Reshaping a minibinder against glutaredoxin

Glutaredoxins are small proteins that work with glutathione in the cell. The one targeted here has this sequence: MSYEELFPKLDAFVESNKVVLFMKGDPEAPKCGFSKKVVEALKNEGVESFAHMNILANDTLREGVKKYSDWPTYPQLYVDGEFVGGCDIVLQMAEDGELHELLLEKGVITA

The starting design is a minibinder of 81 residues: SPPYWLVTVDLPERVRKSMTMKQLRDRLKKVFRFMRENGVEVLELGDKGIISRAFSERVMERLVALVRRLFPGAEISVEKN

Modelled complex:
Amino acid sequence: MSYEELFPKLDAFVESNKVVLFMKGDPEAPKCGFSKKVVEALKNEGVESFAHMNILANDTLREGVKKYSDWPTYPQLYVDGEFVGGCDIVLQMAEDGELHELLLEKGVITA
Amino acid sequence: SPPYWLVTVDLPERVRKSMTMKQLRDRLKKVFRFMRENGVEVLELGDKGIISRAFSERVMERLVALVRRLFPGAEISVEKN
């Protein structure tokens, strides 16, 4: 599958799910400390369930999502179809309260 | 072995706090797009910055110029190997 074939599928995925995490491993068994930290940050905000893709499952997926996002590392968080950031940006947003505010604004969590 | 240039970009707290997280992210995406399009290898991305490897002097110089434009005050070091 080419990247041109992949990108419309990624569009559909990030647009049809309020929260999407591209990560190494799965939320129940992360394969990378950075991925684990973002999963935990989402759970700490009250996001108990979210869509994900384990990019270790497929090399085309792993390299394709980097091109799709113009972001070279994992994890990668999307909210309401828009790229939010990787581990460091997401953790900083959580520390500053900006992640909480975003999730409230998008209706992912309630006060 | 062929020469390469290690380019270390450090974004001190004063630089990071001079912009919103959206601005920071969007400017980083521009740097990463440049790196991908020009064969610059990202070795590390963390809270302390970016370590990368360029394989031509011209590409290294263009990367440094781009970072200086997008992140005034960034601390950049280059080490030829």

The site on the target includes a loop from D70 to T73, the helix just before it, a strand carrying F83 and V84, and a helical stretch from D88 to M93. The binder faces it with its second helix, its second strand and an adjoining loop. All structures and binding outcomes here are computed predictions, not laboratory measurements. Each candidate makes one or more swaps in the best binder so far, the incumbent, and is compared with it.

Does F to Q at position 32 make binding tighter, looser or the same? Far looser, the prediction says. On the binder's second helix, F32 rests against the target's W71 and P72, and with glutamine no reliable bound arrangement emerges. A polar amide is probably a poor substitute for an aromatic face beside those rings.

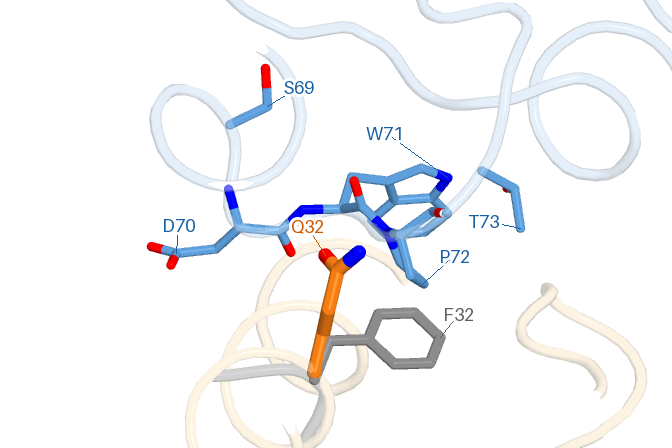
F to Q at position 32, overlaid on the incumbent's pose, with the old side chain gray, the new one orange and target residues S69 to T73 blue. Only one of the repeated predictions is pictured each time, with dashes for its possible hydrogen bonds; the text follows the consensus of the predictions, so the two can differ.

Do R to I at position 25, L to V at position 28 and G to N at position 46 strengthen the binder's hold? No, predicted binding gets much weaker. In the incumbent, R25 hydrogen-bonds to the backbone of target F83 and V84, L28 touches target W71, and G46 grazes target D88. The candidate cannot be placed with confidence, and no single swap can be blamed.

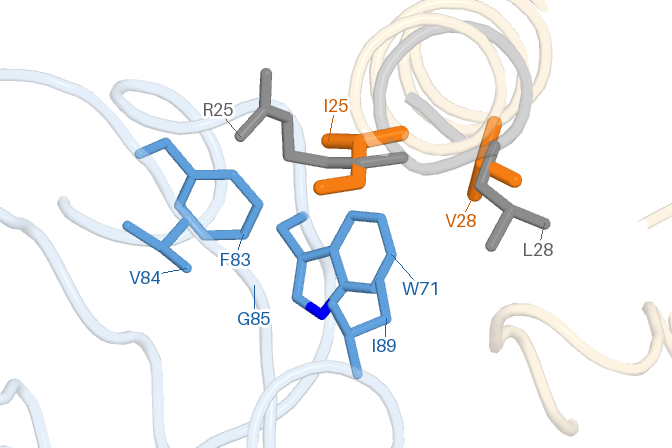
R to I at position 25 and L to V at position 28, near target W71, F83, V84 and I89.

Is the candidate with R to M at position 25 a better binder than the incumbent? No, it is predicted to be far poorer, with no dependable pose. Methionine is long and flexible like arginine, but its side chain cannot donate hydrogen bonds to the backbone of target F83 and V84. Losing them with nothing in return may be the problem.

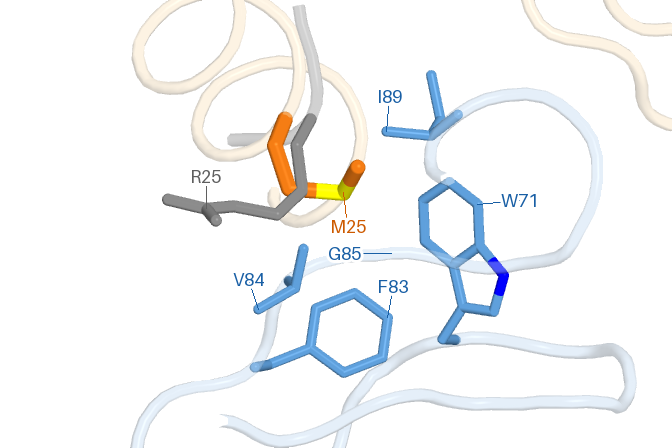
R to M at position 25, beside target F83, V84 and I89.

Which does K to R at position 29 give, a stronger binder or a weaker one? A stronger one in the prediction, and it becomes the incumbent. Arginine keeps this helix position's hydrogen bond to the backbone of target S69 and its contacts with W71 and F83, while letting go of D70. Target I89 now meets binder L24 instead of R25. Arginine's flat tip may suit the aromatic rings better, though the contacts alone do not settle it.

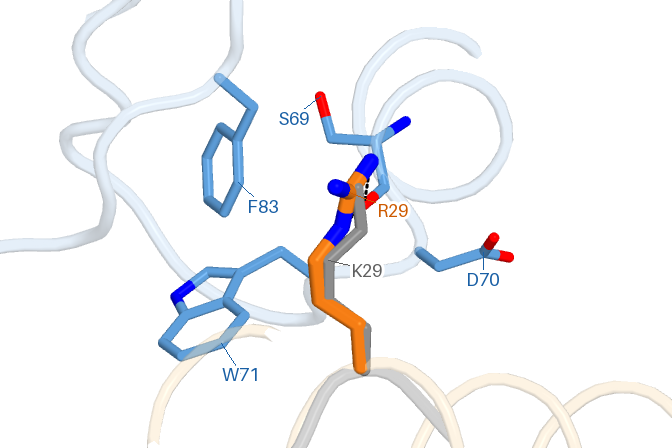
K to R at position 29, with target S69, D70, W71 and F83.

Could R to F at position 36 weaken the interaction? Unlikely; it is predicted to strengthen it, and the swap is carried forward. Binder R36 forms a salt bridge with target D70 but sits against K67, another positive charge. Phenylalanine gives up the bridge and nestles among target K66, K67, D70, W71 and P72. That broader fit, perhaps helped by the end of the repulsion, seems to outweigh the loss.

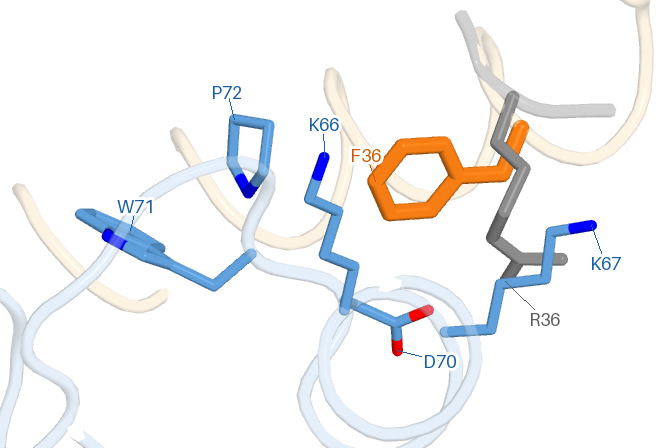
R to F at position 36, with target K66, K67, D70, W71 and P72.

What is the verdict on V to I at position 42: tighter, looser or the same? About the same, as modelled, so valine stays. Either side chain reaches from the binder's second strand to target P72. The extra carbon finds no new partner, while binder L45 loses touch with target W71 and binder D47 loses its backbone hydrogen bond to target D88.

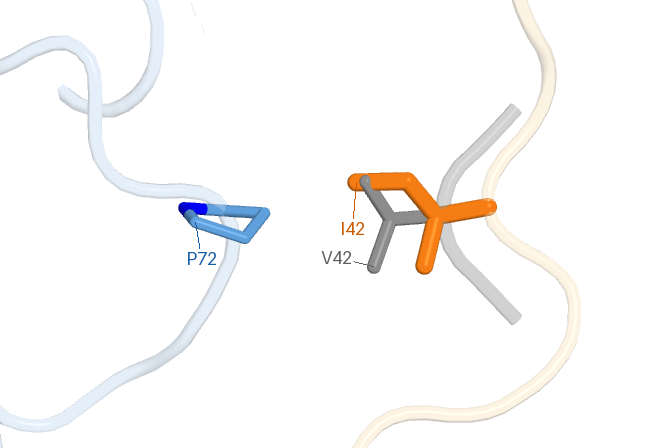
V to I at position 42, next to target P72.

Does R to K at position 33 strengthen the hold on the target? No, predicted binding stays roughly where it is, and arginine remains. Lysine still leans on target D70 from the second helix, but without the salt bridge, which suggests that the bridge adds little.

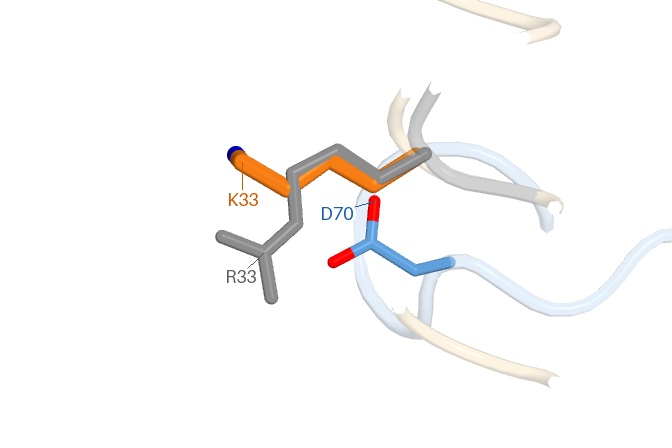
R to K at position 33, next to target D70.

Do M to H at position 21, F to D at position 32 and V to Y at position 42 make a better binder? No, a far poorer one is predicted. In the incumbent, M21 lies against target I89, Q92 and M93, F32 against W71 and P72, and V42 against P72. The candidate has no convincing pose. Adding polarity, charge and bulk to these largely nonpolar contacts plausibly spoils them, but the effects cannot be separated.

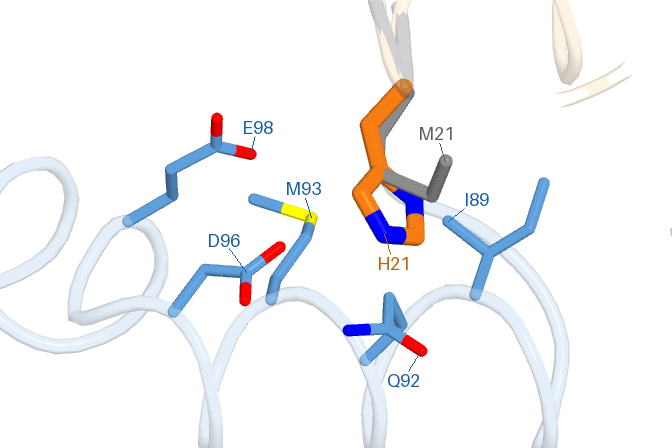
M to H at position 21, overlaid on the incumbent's pose near target I89, Q92 and M93.

Which better describes the candidate with M to S at position 21, R to V at position 25 and R to L at position 33: stronger or weaker? Much weaker, by prediction. Binder S21 keeps target M93 and hydrogen-bonds to E98, but loses I89 and Q92. Binder V25 touches target F83 and I89 without arginine's hydrogen bonds, and binder L33 only skims target K67 and D70. Although binder R29 and F32 pick up target D70, binder F36 loses K66, D70 and W71, so the damage may be spread along the helix.

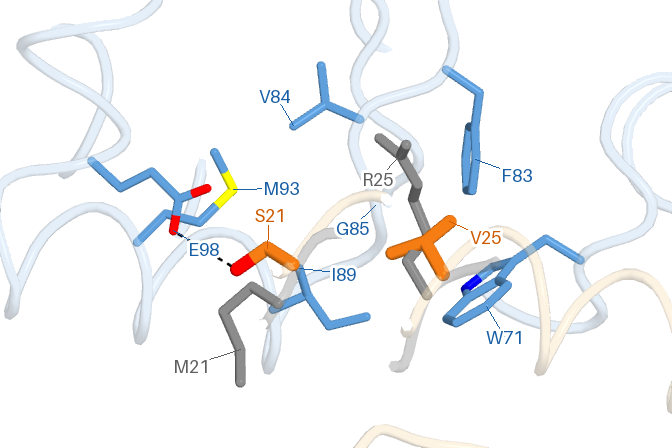
R to V at position 25 and M to S at position 21, with target F83, I89, M93 and E98.

Could F to Y at position 36 weaken the interaction? Yes, the prediction is that it does. Of the target residues surrounding phenylalanine, tyrosine keeps only K67. Its added hydroxyl may not fit where the plain ring sits, moving the side chain away from target W71 and P72.

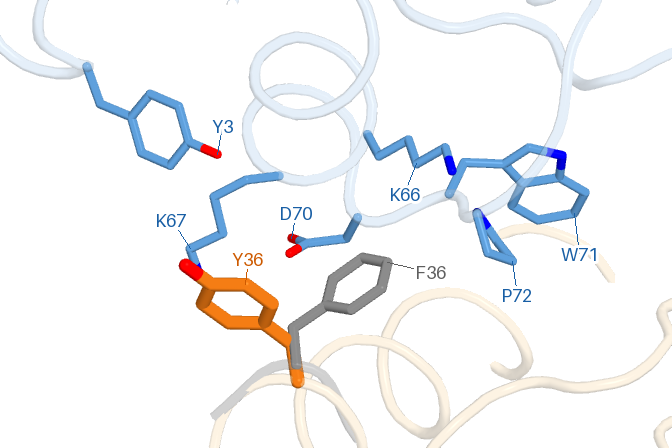
F to Y at position 36, with target K66, K67, D70, W71 and P72.

Is binding tighter, looser or the same with R to L at position 25? Looser, as computed. Leucine touches target W71, F83, V84 and I89 but cannot make arginine's hydrogen bonds. Binder M21 also loses target M93, and binder D47 its backbone bond to target D88. The extra nonpolar contact apparently falls short of covering those losses.

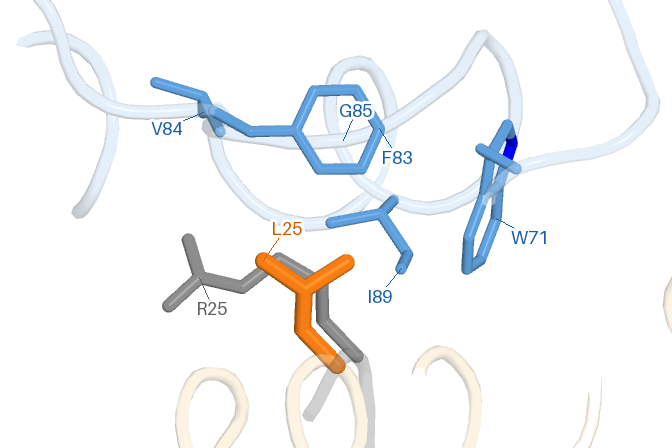
R to L at position 25, with target W71, F83, V84 and I89.

Does F to D at position 36 strengthen the binder's grip? No, modelled binding gets weaker. Aspartate forms a salt bridge with target K67 but gives up the ring's wide contact with the helix end and loop. This spot seems to reward a close fit more than a matching charge.

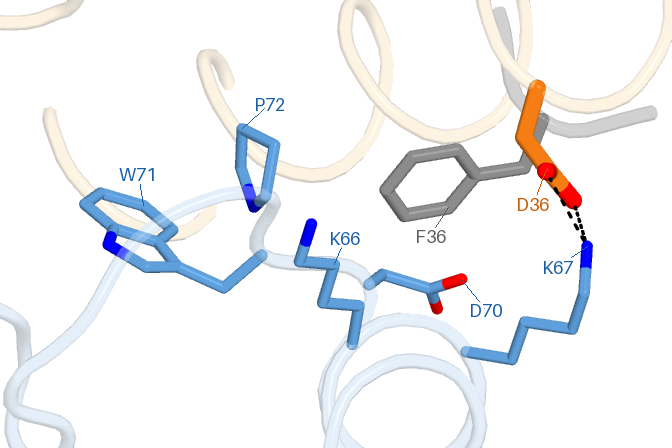
F to D at position 36, with target K66, K67, D70, W71 and P72.

Is the candidate with M to K at position 60 a better binder than the incumbent? No, they are predicted to be on par, and the swap is dropped. The position lies on the binder's third helix, where neither side chain makes lasting contact with the target.

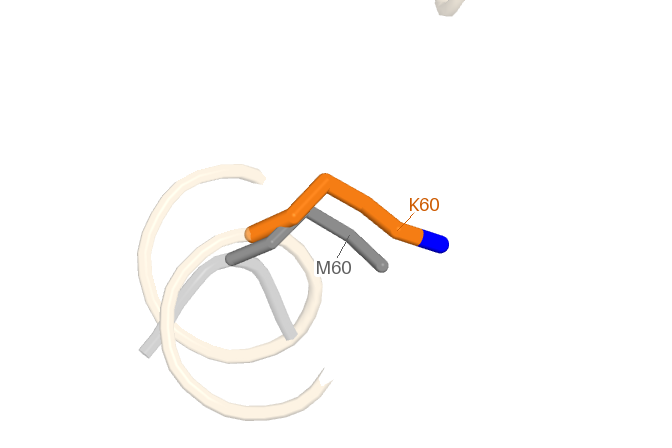
M to K at position 60, with no target residue near enough to draw.

Does R to W at position 29 give a stronger binder or a weaker one? A far weaker one, according to the prediction. Binder R29 lies along target W71 and F83 and hydrogen-bonds to the backbone of S69, whereas tryptophan yields no trustworthy complex. Its rigid double ring probably cannot follow the path that slender lysine and arginine take.

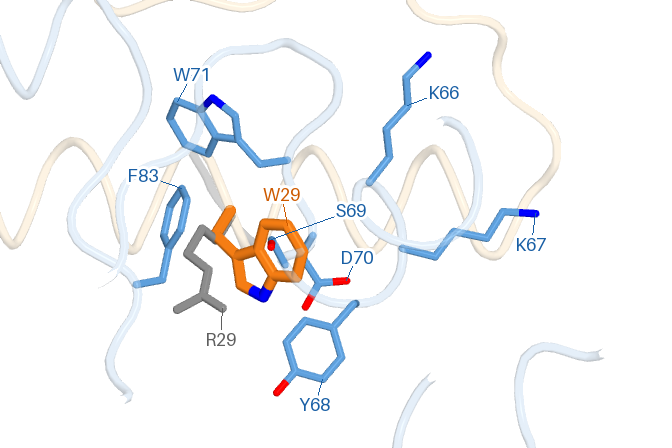
R to W at position 29, overlaid on the incumbent's pose near target S69, W71 and F83.

Could P to S at position 3, L to A at position 45 and N to R at position 81 weaken the interaction? Unlikely; it is expected to stay similar, and the incumbent stands. Binder positions 3 and 81 have no regular contact with the target before or after. On the second strand, alanine gives up leucine's hold on target W71 and T73 and just brushes P72 and T73. Binder R25 now reaches target W71, perhaps compensating, while binder D47 sits near the similarly negative target D88.

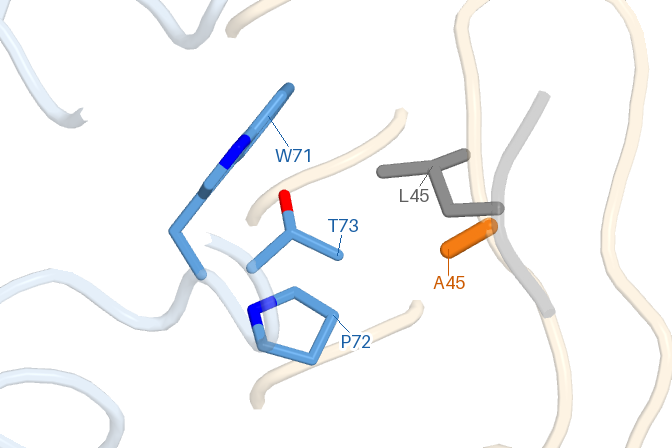
L to A at position 45, with target W71, P72 and T73.

What is the verdict on R to H at position 33: tighter, looser or the same? Much the same in the prediction, so the swap is not kept. Histidine stays against target D70 and replaces the salt bridge with a hydrogen bond. A full positive charge appears to be optional here.

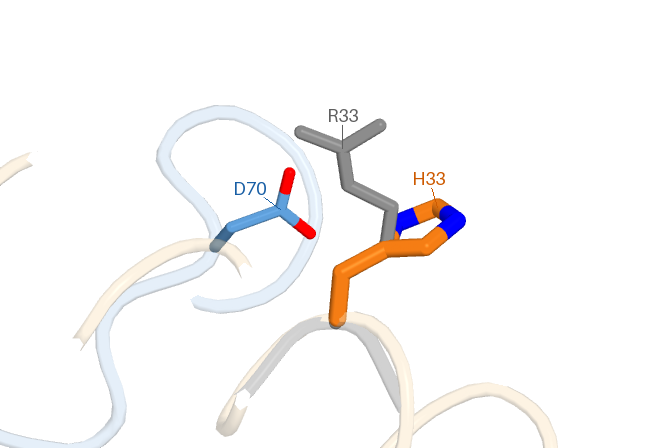
R to H at position 33, next to target D70.

Do R to V at position 25, L to A at position 45 and D to R at position 47 strengthen the binder's hold? Yes, predicted binding improves, and all three pass into the new incumbent. In the binder's loop, R47 keeps the backbone hydrogen bond to target D88, settles against D88 and Q92, and adds a hydrogen bond to Q92. Binder V25 loses arginine's hydrogen bonds but touches target F83 and I89, A45 only grazes target P72 and T73, and F32 gains target D70. Replacing a negative side chain with a positive one beside D88 is a plausible source of the gain, but no candidate tests that swap alone.

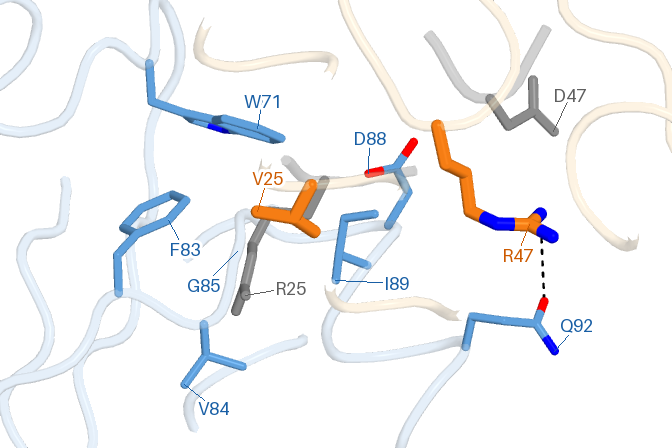
R to V at position 25 and D to R at position 47, with target F83, D88, I89 and Q92.

Do M to V at position 21, A to M at position 45 and R to E at position 47 make a better binder than the incumbent? No, a poorer one is predicted. Binder M45 gains a hold on target W71, P72 and T73, and binder L24 reaches target I89. However, V21 keeps only target M93, E47 hardly meets target D88 and loses arginine's hydrogen bonds, and F32 loses target D70. Shorter reach at position 21 and a negative charge near D88 could both contribute.

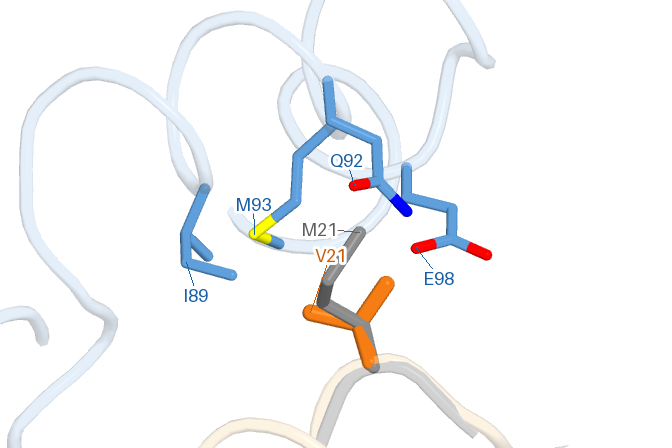
M to V at position 21, with target I89, Q92, M93 and E98.

The best design overall carries R to V at position 25, K to R at position 29, R to F at position 36, L to A at position 45 and D to R at position 47. It is predicted to bind far better than the start, with a confidently modelled interface. Its sequence is: SPPYWLVTVDLPERVRKSMTMKQLVDRLRKVFRFMFENGVEVLEAGRKGIISRAFSERVMERLVALVRRLFPGAEISVEKN

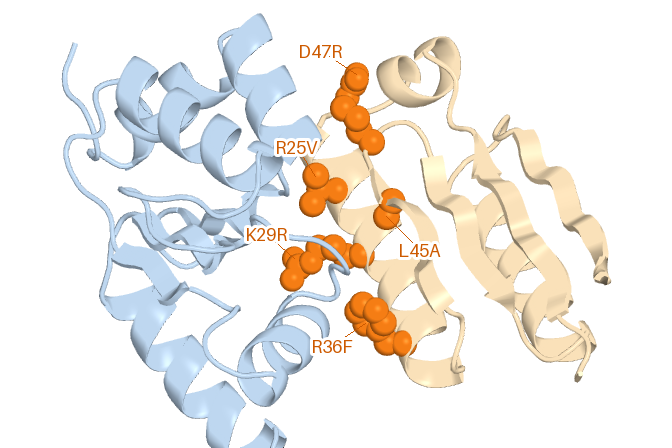
The whole final complex, with the target pale blue, the binder pale orange and the side chains that differ from the start as orange spheres.

What the predictions favor for this target is a binder helix that closely surrounds the loop at W71 and P72. Phenylalanine suits binder positions 32 and 36, with L28 and V42 making nonpolar contacts alongside. Position 29 favors a long, slender hydrogen-bond donor that reaches the backbone of target S69, with arginine ahead of lysine. The swaps to avoid are a polar side chain at 32, tyrosine or aspartate at 36, and tryptophan at 29.

Across the site, the favored design sets binder M21 against target I89, Q92 and M93, and an arginine at 47 against target D88 and Q92, though the evidence for both comes from combined swaps. Binder position 25 depends on its company: replacing arginine alone with methionine or leucine lowers predicted binding, while valine appears in both a losing and a winning combination. Position 33 accepts arginine, lysine or histidine beside target D70, and position 45 can be small. Above all, the predictions favor a snug fit around the target's loop, even at the price of a salt bridge.